The target is a Gp49 family protein from Pseudomonadota.

Target sequence: MDKQTKVTVERIDALRDQLEPHYFVLNTTTYCMLMLPNGFTVAEGMSACVDPANFNAELGEVYALQNAMTKAVNELWRMEGYRLAQELAPV

Starting minibinder: SNKEILKEKFKKALKLVRKLEKADEKEAEEIEKQIFKVFDEIIEIYGKMGKEKGVEILSEFAEKLRKNPDPQDMYLFVIYARKYLN

Co-folded model of the target and the binder:
């Protein structure tokens, strides 16, 4: 059984697919928290209402999710890279 | 059940979106058509389940995606659509 020496795209995709969004609104800003099933928060995003006359709560959620997901992918790569580095050569 | 069918369609859609991310220009058009077919199927099933708000929002999202296809936004469609399972 070969030890993995690099984080794979397949690994990141598998983690990304498990992210669970949680939405909430403060005033006219929508927030999205992306959490793994074990409760670990990977990233958060937000979307401020640009035009109050056109405010749509669900559209705010979509934009907040978009913002959060971009950050989450970057965080997953960094966290998985650190986890593997520690596994291979602890400090 | 409708919930189990939806879970399989979410998986299918995610596979197609990942395939689209790797596709060249010639392949992309056909893969996009397959993705939108799955999106329409998801919306139809939510309609059968009485998820009227989900149908409204996901239909609007899919329409915007047809005008400006983008694999990252298609991925977001699937992730957001899971909101209406429960």
């Amino acid at each position: 059984m070969d030890k993995q020496t690099k984080v794979t795209v397949e690994r990141i995709d598998a983690l990304r697919d498990q992210l669970e969004p949680h939405y909430f609104v403060l005033n006219t800003t929508t927030y999205c928290m992306l959490m793994l099933p074990n409760g670990f928060t990977v990233a958060e995003g937000m979307s401020a209402c640009v035009d109050p006359a056109n405010f749509n709560a669900e559209l705010g959620e979509v934009y907040a999710l978009q913002n959060a997901m971009t950050k989450a992918v970057n965080e997953l790569w960094r966290m998985e890279g650190y986890r593997l580095a520690q596994e291979l050569a602890p400090v | 059940s409708n919930k189990e069918i939806l879970k399989e369609k979410f998986k299918k859609a995610l596979k197609l979106v990942r395939k689209l991310e790797k596709a060249d220009e010639k392949e992309a058009e056909e893969i996009e058509k397959q993705i939108f077919k799955v999106f329409d199927e998801i919306i139809e099933i939510y309609g059968k389940m009485g998820k009227e708000k989900g149908v409204e929002i996901l239909s609007e999202f899919a329409e915007k995606l047809r005008k400006n296809p983008d694999p990252q936004d298609m991925y977001l469609f699937v992730i957001y659509a899971r909101k209406y399972l429960n």

All structures and binding effects described here were predicted by computation, and none was measured.

The first mutant had threonine in place of Ile57, valine in place of Arg82 and arginine in place of Tyr84. It was predicted to bind more weakly than the template (the best design so far, here the starting binder). Ile57 had rested against target Glu58, Tyr84 had grazed it, and Arg82 had hydrogen-bonded to the target backbone at Asp17 and Leu19. The mutant could not be placed reliably, so there were no new contacts to explain the loss.

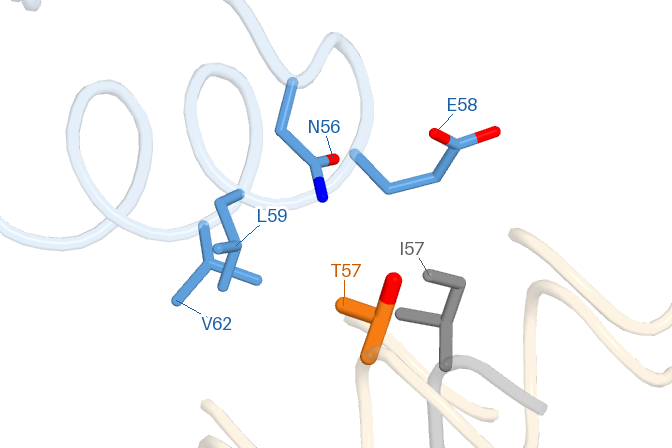
Threonine (orange) in place of Ile57 (gray), with target Asn56, Glu58, Leu59 and Val62 (blue). In every panel, a dashed line is a polar contact in that particular model; the text counts only contacts that most of the models share.

Isoleucine in place of Leu76, methionine in place of Arg82 and asparagine in place of Lys83 made a roughly affinity-neutral change in the model. Ile76 kept leucine's contacts with target Leu65, Gln66 and Met69. Arg82's hydrogen bonds and Lys83's salt bridge to target Glu61 disappeared, along with some packing by binder Ile79. New contacts from binder Gln72 to target Met69 and Thr70 may have compensated. The template stayed as it was.

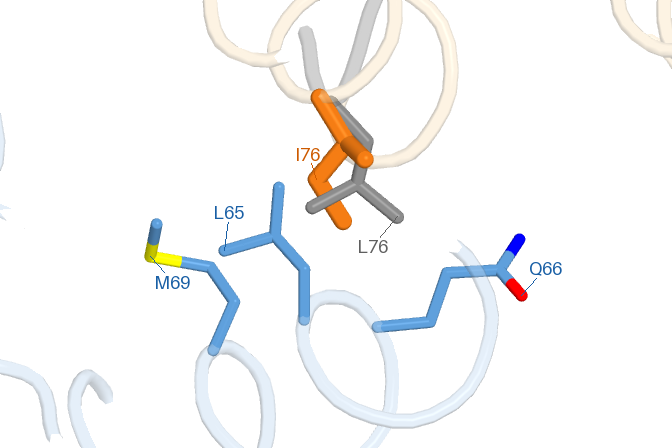
Isoleucine in place of Leu76, with target Leu65, Gln66 and Met69.

With arginine in place of Leu14 and phenylalanine in place of Leu76, predicted affinity fell sharply. Leu14, on helix 1, had touched target Asp17, while Leu76, on helix 4, had sat among target Leu65, Gln66 and Met69. An aromatic ring may be too bulky there, but no dependable complex emerged, and neither edit was tested alone.

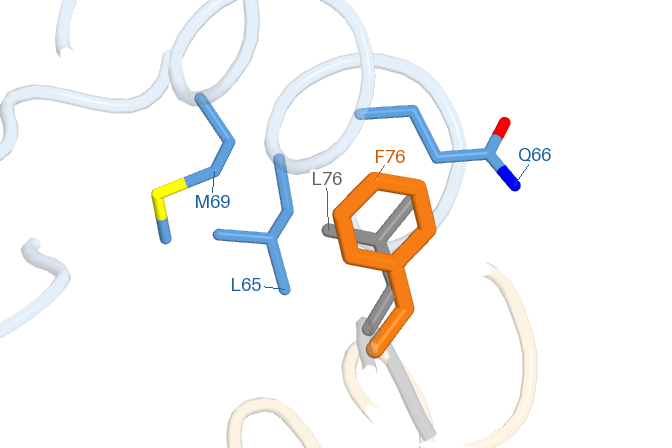
Phenylalanine in place of Leu76, with target Leu65, Gln66 and Met69.

Next came asparagine in place of Asp73 and isoleucine in place of Tyr80. This mutant was expected to bind far more weakly than the template, and its position on the target was uncertain. Asp73 had only brushed target Gln66, whereas Tyr80 had lain against target Tyr23, Glu61, Val62 and Leu65 and hydrogen-bonded to that glutamate. Losing the tyrosine therefore seemed the likelier cause.

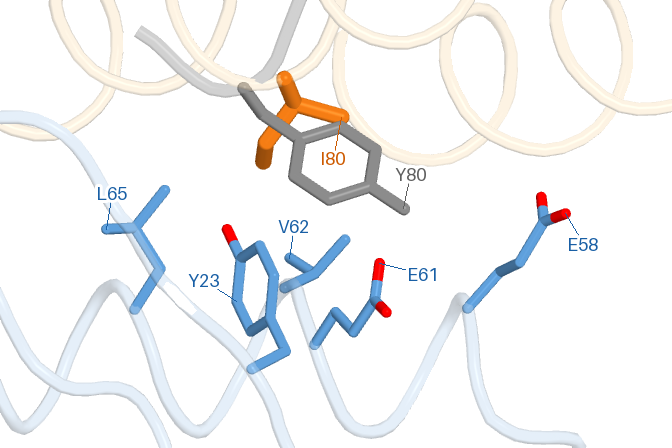
Isoleucine in place of Tyr80, with target Tyr23, Glu61, Val62 and Leu65.

Methionine in place of Phe61, on the binder's helix 3, was computed to enhance affinity, and this mutant became the template. Both side chains met target Val62, but binder Ile57 now also reached target Leu59. Flexible methionine may have let the helix settle more comfortably than the rigid ring did.

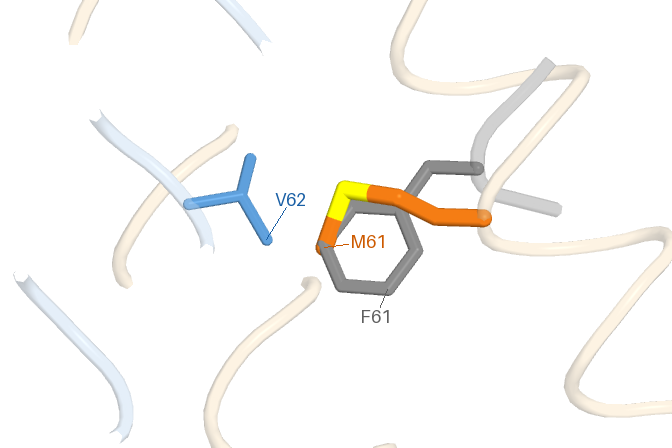
Methionine in place of Phe61, with target Val62.

With leucine in place of Gln72, threonine in place of Tyr75 and valine in place of Leu76, modelled affinity rose greatly, and all three helix 4 edits entered the template. Gln72 had lacked a stable partner, while Leu72 lay against target Met69 and Thr70, plausibly burying more nonpolar surface. Val76 kept the contacts with target Leu65, Gln66 and Met69. Thr75 gave up tyrosine's hydrogen bonds to target Arg16 and Asp17, but binder Glu21 gained a salt bridge to that arginine. No single edit could be given the credit.

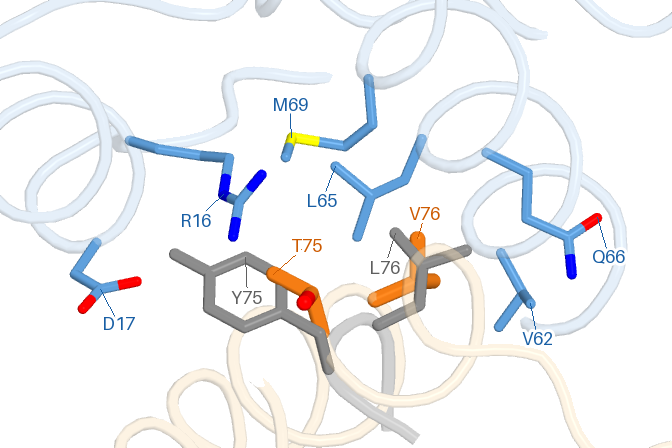
Valine in place of Leu76 and threonine in place of Tyr75, with target Arg16, Asp17, Leu65, Gln66 and Met69.

Lysine in place of Arg82 was evaluated alone. The mutant was predicted to bind about as strongly as the template and was not kept. Lysine lost the hydrogen bond to the backbone of target Asp17 and found no lasting replacement. Either that bond contributed little, or a new salt bridge between binder Arg18 and target Asp13 offset it.

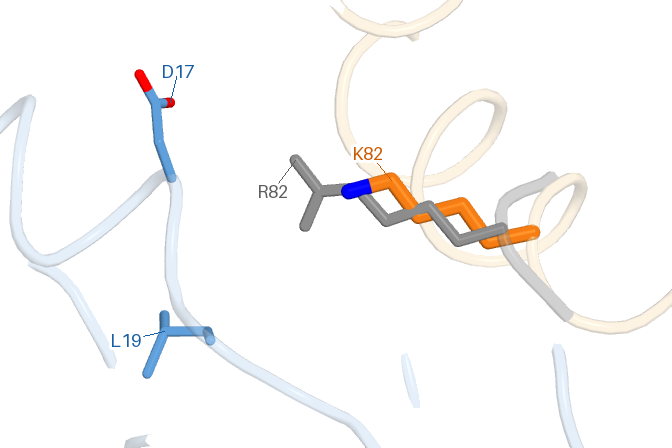
Lysine in place of Arg82, with target Asp17 and Leu19.

Methionine in place of Glu21 together with arginine in place of Val76 was strongly affinity-reducing in the prediction. Met21 could not keep the salt bridge to target Arg16. Arg76 hydrogen-bonded to target Gln66 and the backbone of target Val62, but lost valine's contact with target Met69. The new bonds probably did not repay the cost of putting a long, charged side chain into a largely nonpolar site.

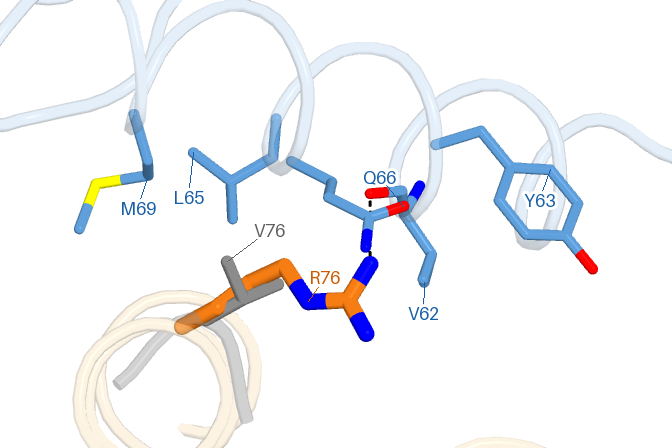
Arginine in place of Val76, with target Val62, Leu65, Gln66 and Met69.

With glycine in place of Leu14, aspartate in place of Ile57 and asparagine in place of Val76, expected affinity dropped steeply. No trustworthy bound structure was obtained. The edits removed nonpolar side chains from target Asp17, from target Glu58 and Leu59, and from the patch around target Leu65, respectively. Glycine may also have destabilized helix 1.

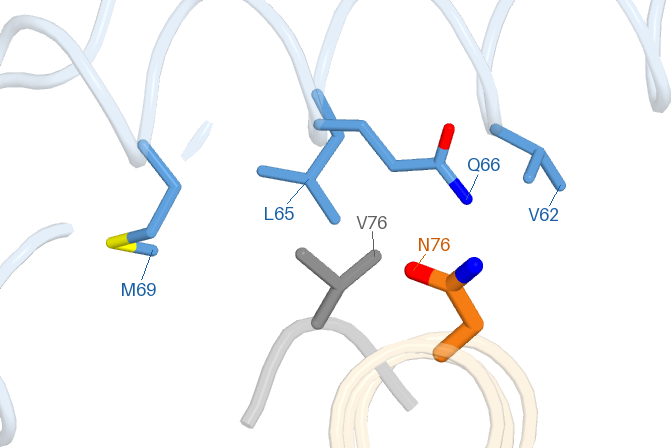
Asparagine in place of Val76, with target Val62, Leu65, Gln66 and Met69.

Another mutant carried tryptophan in place of Arg18, phenylalanine in place of Thr75 and leucine in place of Val76. It was modelled as binding much more weakly than the template. Trp18 traded a salt bridge with target Asp17 for a hydrogen bond, Phe75 spread over target Arg16, Asp17 and Met69, and Leu76 kept valine's partners. Binder Leu72, however, lost target Met69. Three larger side chains may have crowded the interface, despite their plentiful contacts.

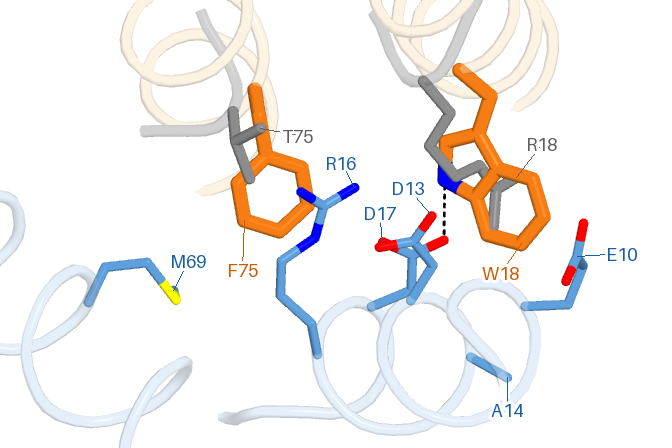
Tryptophan in place of Arg18 and phenylalanine in place of Thr75, with target Asp13, Arg16, Asp17 and Met69.

Phenylalanine in place of Leu14 plus aspartate in place of Leu72 reduced computed affinity by a wide margin. The binder shifted on the target. Phe14 held no consistent contact, and Asp72 left target Met69 and Thr70 to merely skim target Arg16. Binder Val76 also came away from target Met69, suggesting that a carboxylate was a poor substitute for nonpolar cover over that methionine.

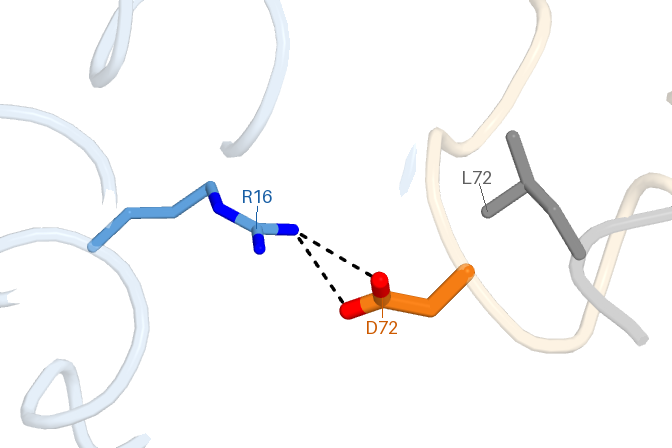
Aspartate in place of Leu72, with target Arg16 and the old binder overlaid on the new pose.

With isoleucine in place of Tyr80, this time alone, predicted affinity decreased. Ile80 still touched target Val62 and Leu65 but no longer reached target Tyr23 or Glu61, and binder Val76 and Ile79 both lost target Met69. Being hydrophobic was apparently not enough without the ring's reach or its hydroxyl.

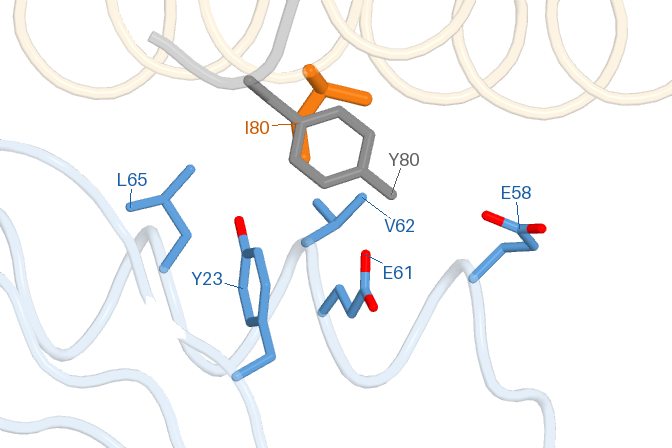
Isoleucine in place of Tyr80, with target Tyr23, Glu61, Val62 and Leu65.

Aspartate in place of Ile57 was also evaluated alone, and was expected to bind more weakly than the template. Isoleucine had leaned on target Glu58 and Leu59. Aspartate lost the leucine and put a negative charge beside the glutamate, so repulsion and reduced packing probably both contributed.

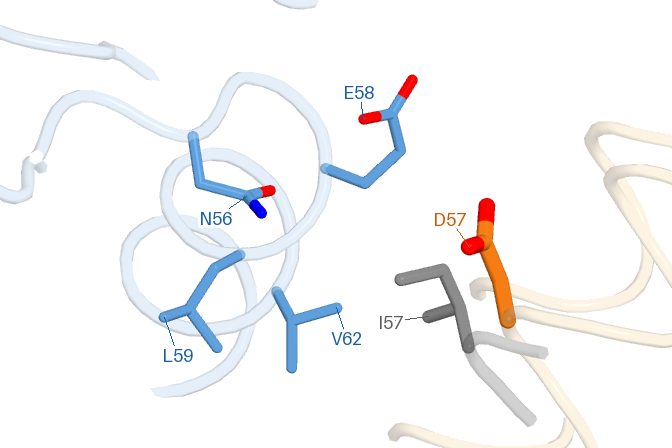
Aspartate in place of Ile57, with target Asn56, Glu58, Leu59 and Val62.

Glutamate in place of Tyr80 was a strongly affinity-reducing edit in the model. Of tyrosine's partners only target Val62 remained, and binder Leu72 and Val76 both lost target Met69. The penalty exceeded isoleucine's, perhaps because glutamate also gave up target Leu65 and brought a negative charge to an already acidic stretch.

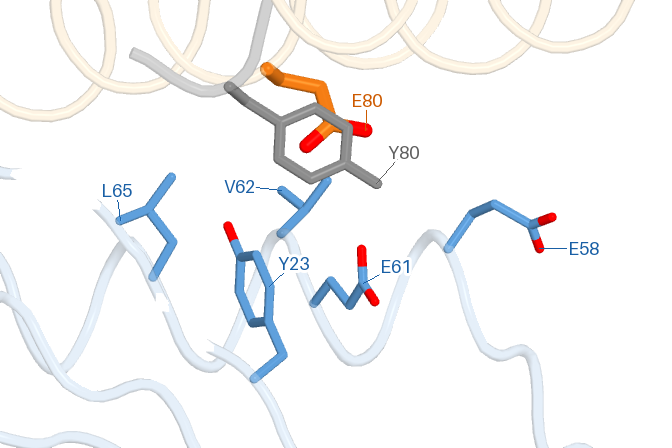
Glutamate in place of Tyr80, with target Tyr23, Glu58, Glu61, Val62 and Leu65.

With lysine in place of Glu21 and valine in place of Tyr80, computed affinity declined relative to the template. Glu21 had paired with target Arg16 while sitting near the like charge of target Asp13, and Lys21 simply reversed that arrangement. Val80 retained only target Val62, which made the missing tyrosine the more plausible explanation.

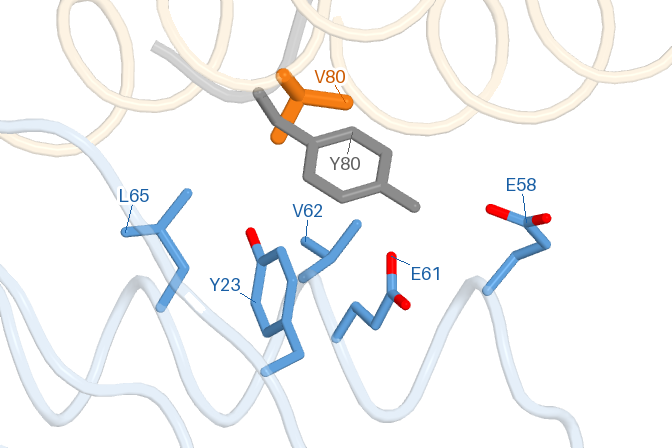
Valine in place of Tyr80, with target Tyr23, Glu61, Val62 and Leu65.

A helix 3 mutant had tryptophan in place of Ile57, valine in place of Glu60 and isoleucine in place of Lys64. It was predicted to bind far more weakly than the template. Trp57 kept target Glu58 and Leu59 and added target Val62, while the other edits lost only glancing contacts with target Leu59 and Tyr63. The contacts did not explain so large a drop.

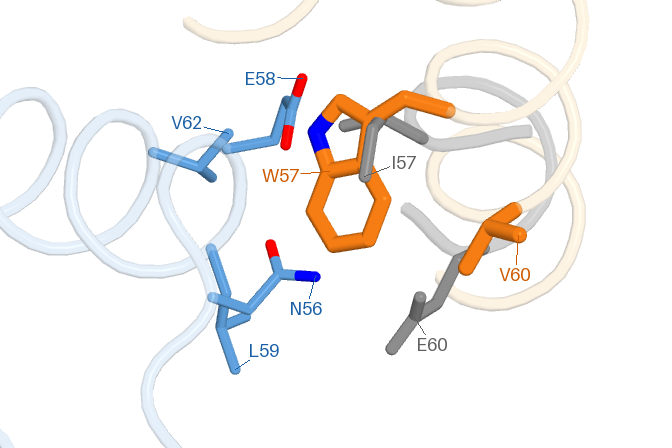
Tryptophan in place of Ile57 and valine in place of Glu60, with target Glu58, Leu59 and Val62.

Asparagine in place of Ile57, alanine in place of Leu72 and methionine in place of Ile79 together lowered modelled affinity. Asn57 lost target Leu59, Ala72 no longer held target Met69 and Thr70, and Met79 exchanged target Pro21 for target Leu19. Binder Glu21's salt bridge went too. Thinner nonpolar packing at binder positions 57 and 72 was a reasonable explanation, though the edits were not separated.

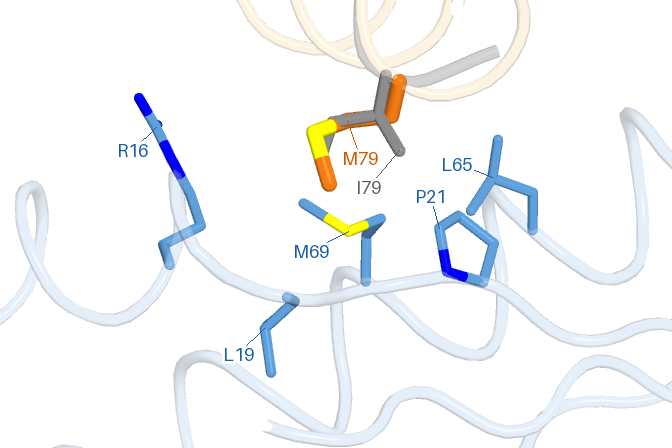
Methionine in place of Ile79, with target Leu19, Pro21, Leu65 and Met69.

With asparagine in place of Leu14 and threonine in place of Arg18, predicted affinity increased, and the mutant became the template. Asn14 stayed against target Asp17. Thr18 gave up arginine's salt bridge to that residue and hydrogen-bonded to target Asp13. Hydrogen bonds also appeared from binder Thr75 to target Arg16 and from binder Arg82 to the backbone of target Leu19. The compact polar pair may have let helices 1 and 4 fit this charged surface better.

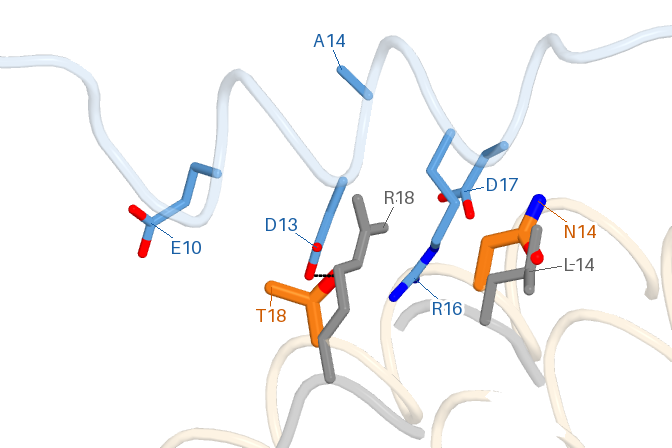
Threonine in place of Arg18 and asparagine in place of Leu14, with target Asp13, Arg16 and Asp17.

That mutant was the best overall, and was predicted to bind far more strongly than the start, with a confidently modelled interface. It carried Asn14, Thr18, Met61, Leu72, Thr75 and Val76.

Final sequence: SNKEILKEKFKKANKLVTKLEKADEKEAEEIEKQIFKVFDEIIEIYGKMGKEKGVEILSEMAEKLRKNPDPLDMTVFVIYARKYLN

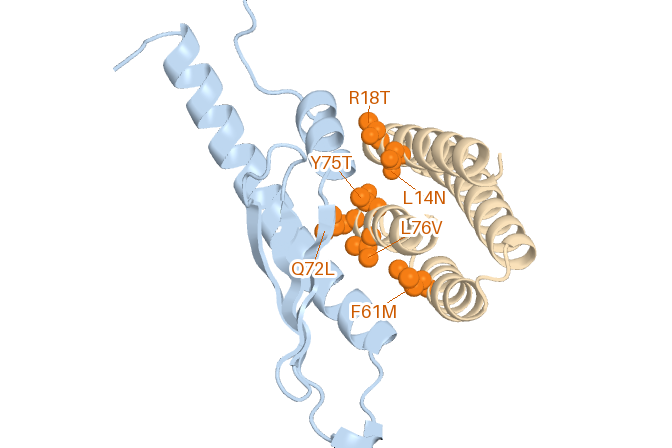
The whole final complex, with the target in pale blue, the binder in pale orange and side chains that differ from the start as orange spheres.

The predictions favored a binder whose helix 4 covered the target's nonpolar patch around Leu65 and Met69 with aliphatic side chains: leucine at 72, valine at 76 and isoleucine at 79, beside a small threonine at 75. Binder Tyr80 had the clearest support, since it spanned target Tyr23, Val62 and Leu65 while hydrogen-bonding to target Glu61, and every mutant lacking it fared worse. On helix 3, the preferred residues were isoleucine at 57 against target Glu58 and Leu59, and methionine at 61 against target Val62. On helix 1, Asn14 and Thr18 were favored as a pair opposite target Asp17 and Asp13, with binder Glu21 bridging to target Arg16. Binder position 82 was more forgiving.

The predictions argued against acidic residues at binder positions 57 and 80, and against smaller aliphatic residues at 80. With less certainty, because those edits came in combinations, they also disfavored aspartate or alanine at 72, aromatic, charged or polar residues at 76, and large rings at 18, 57 and 75.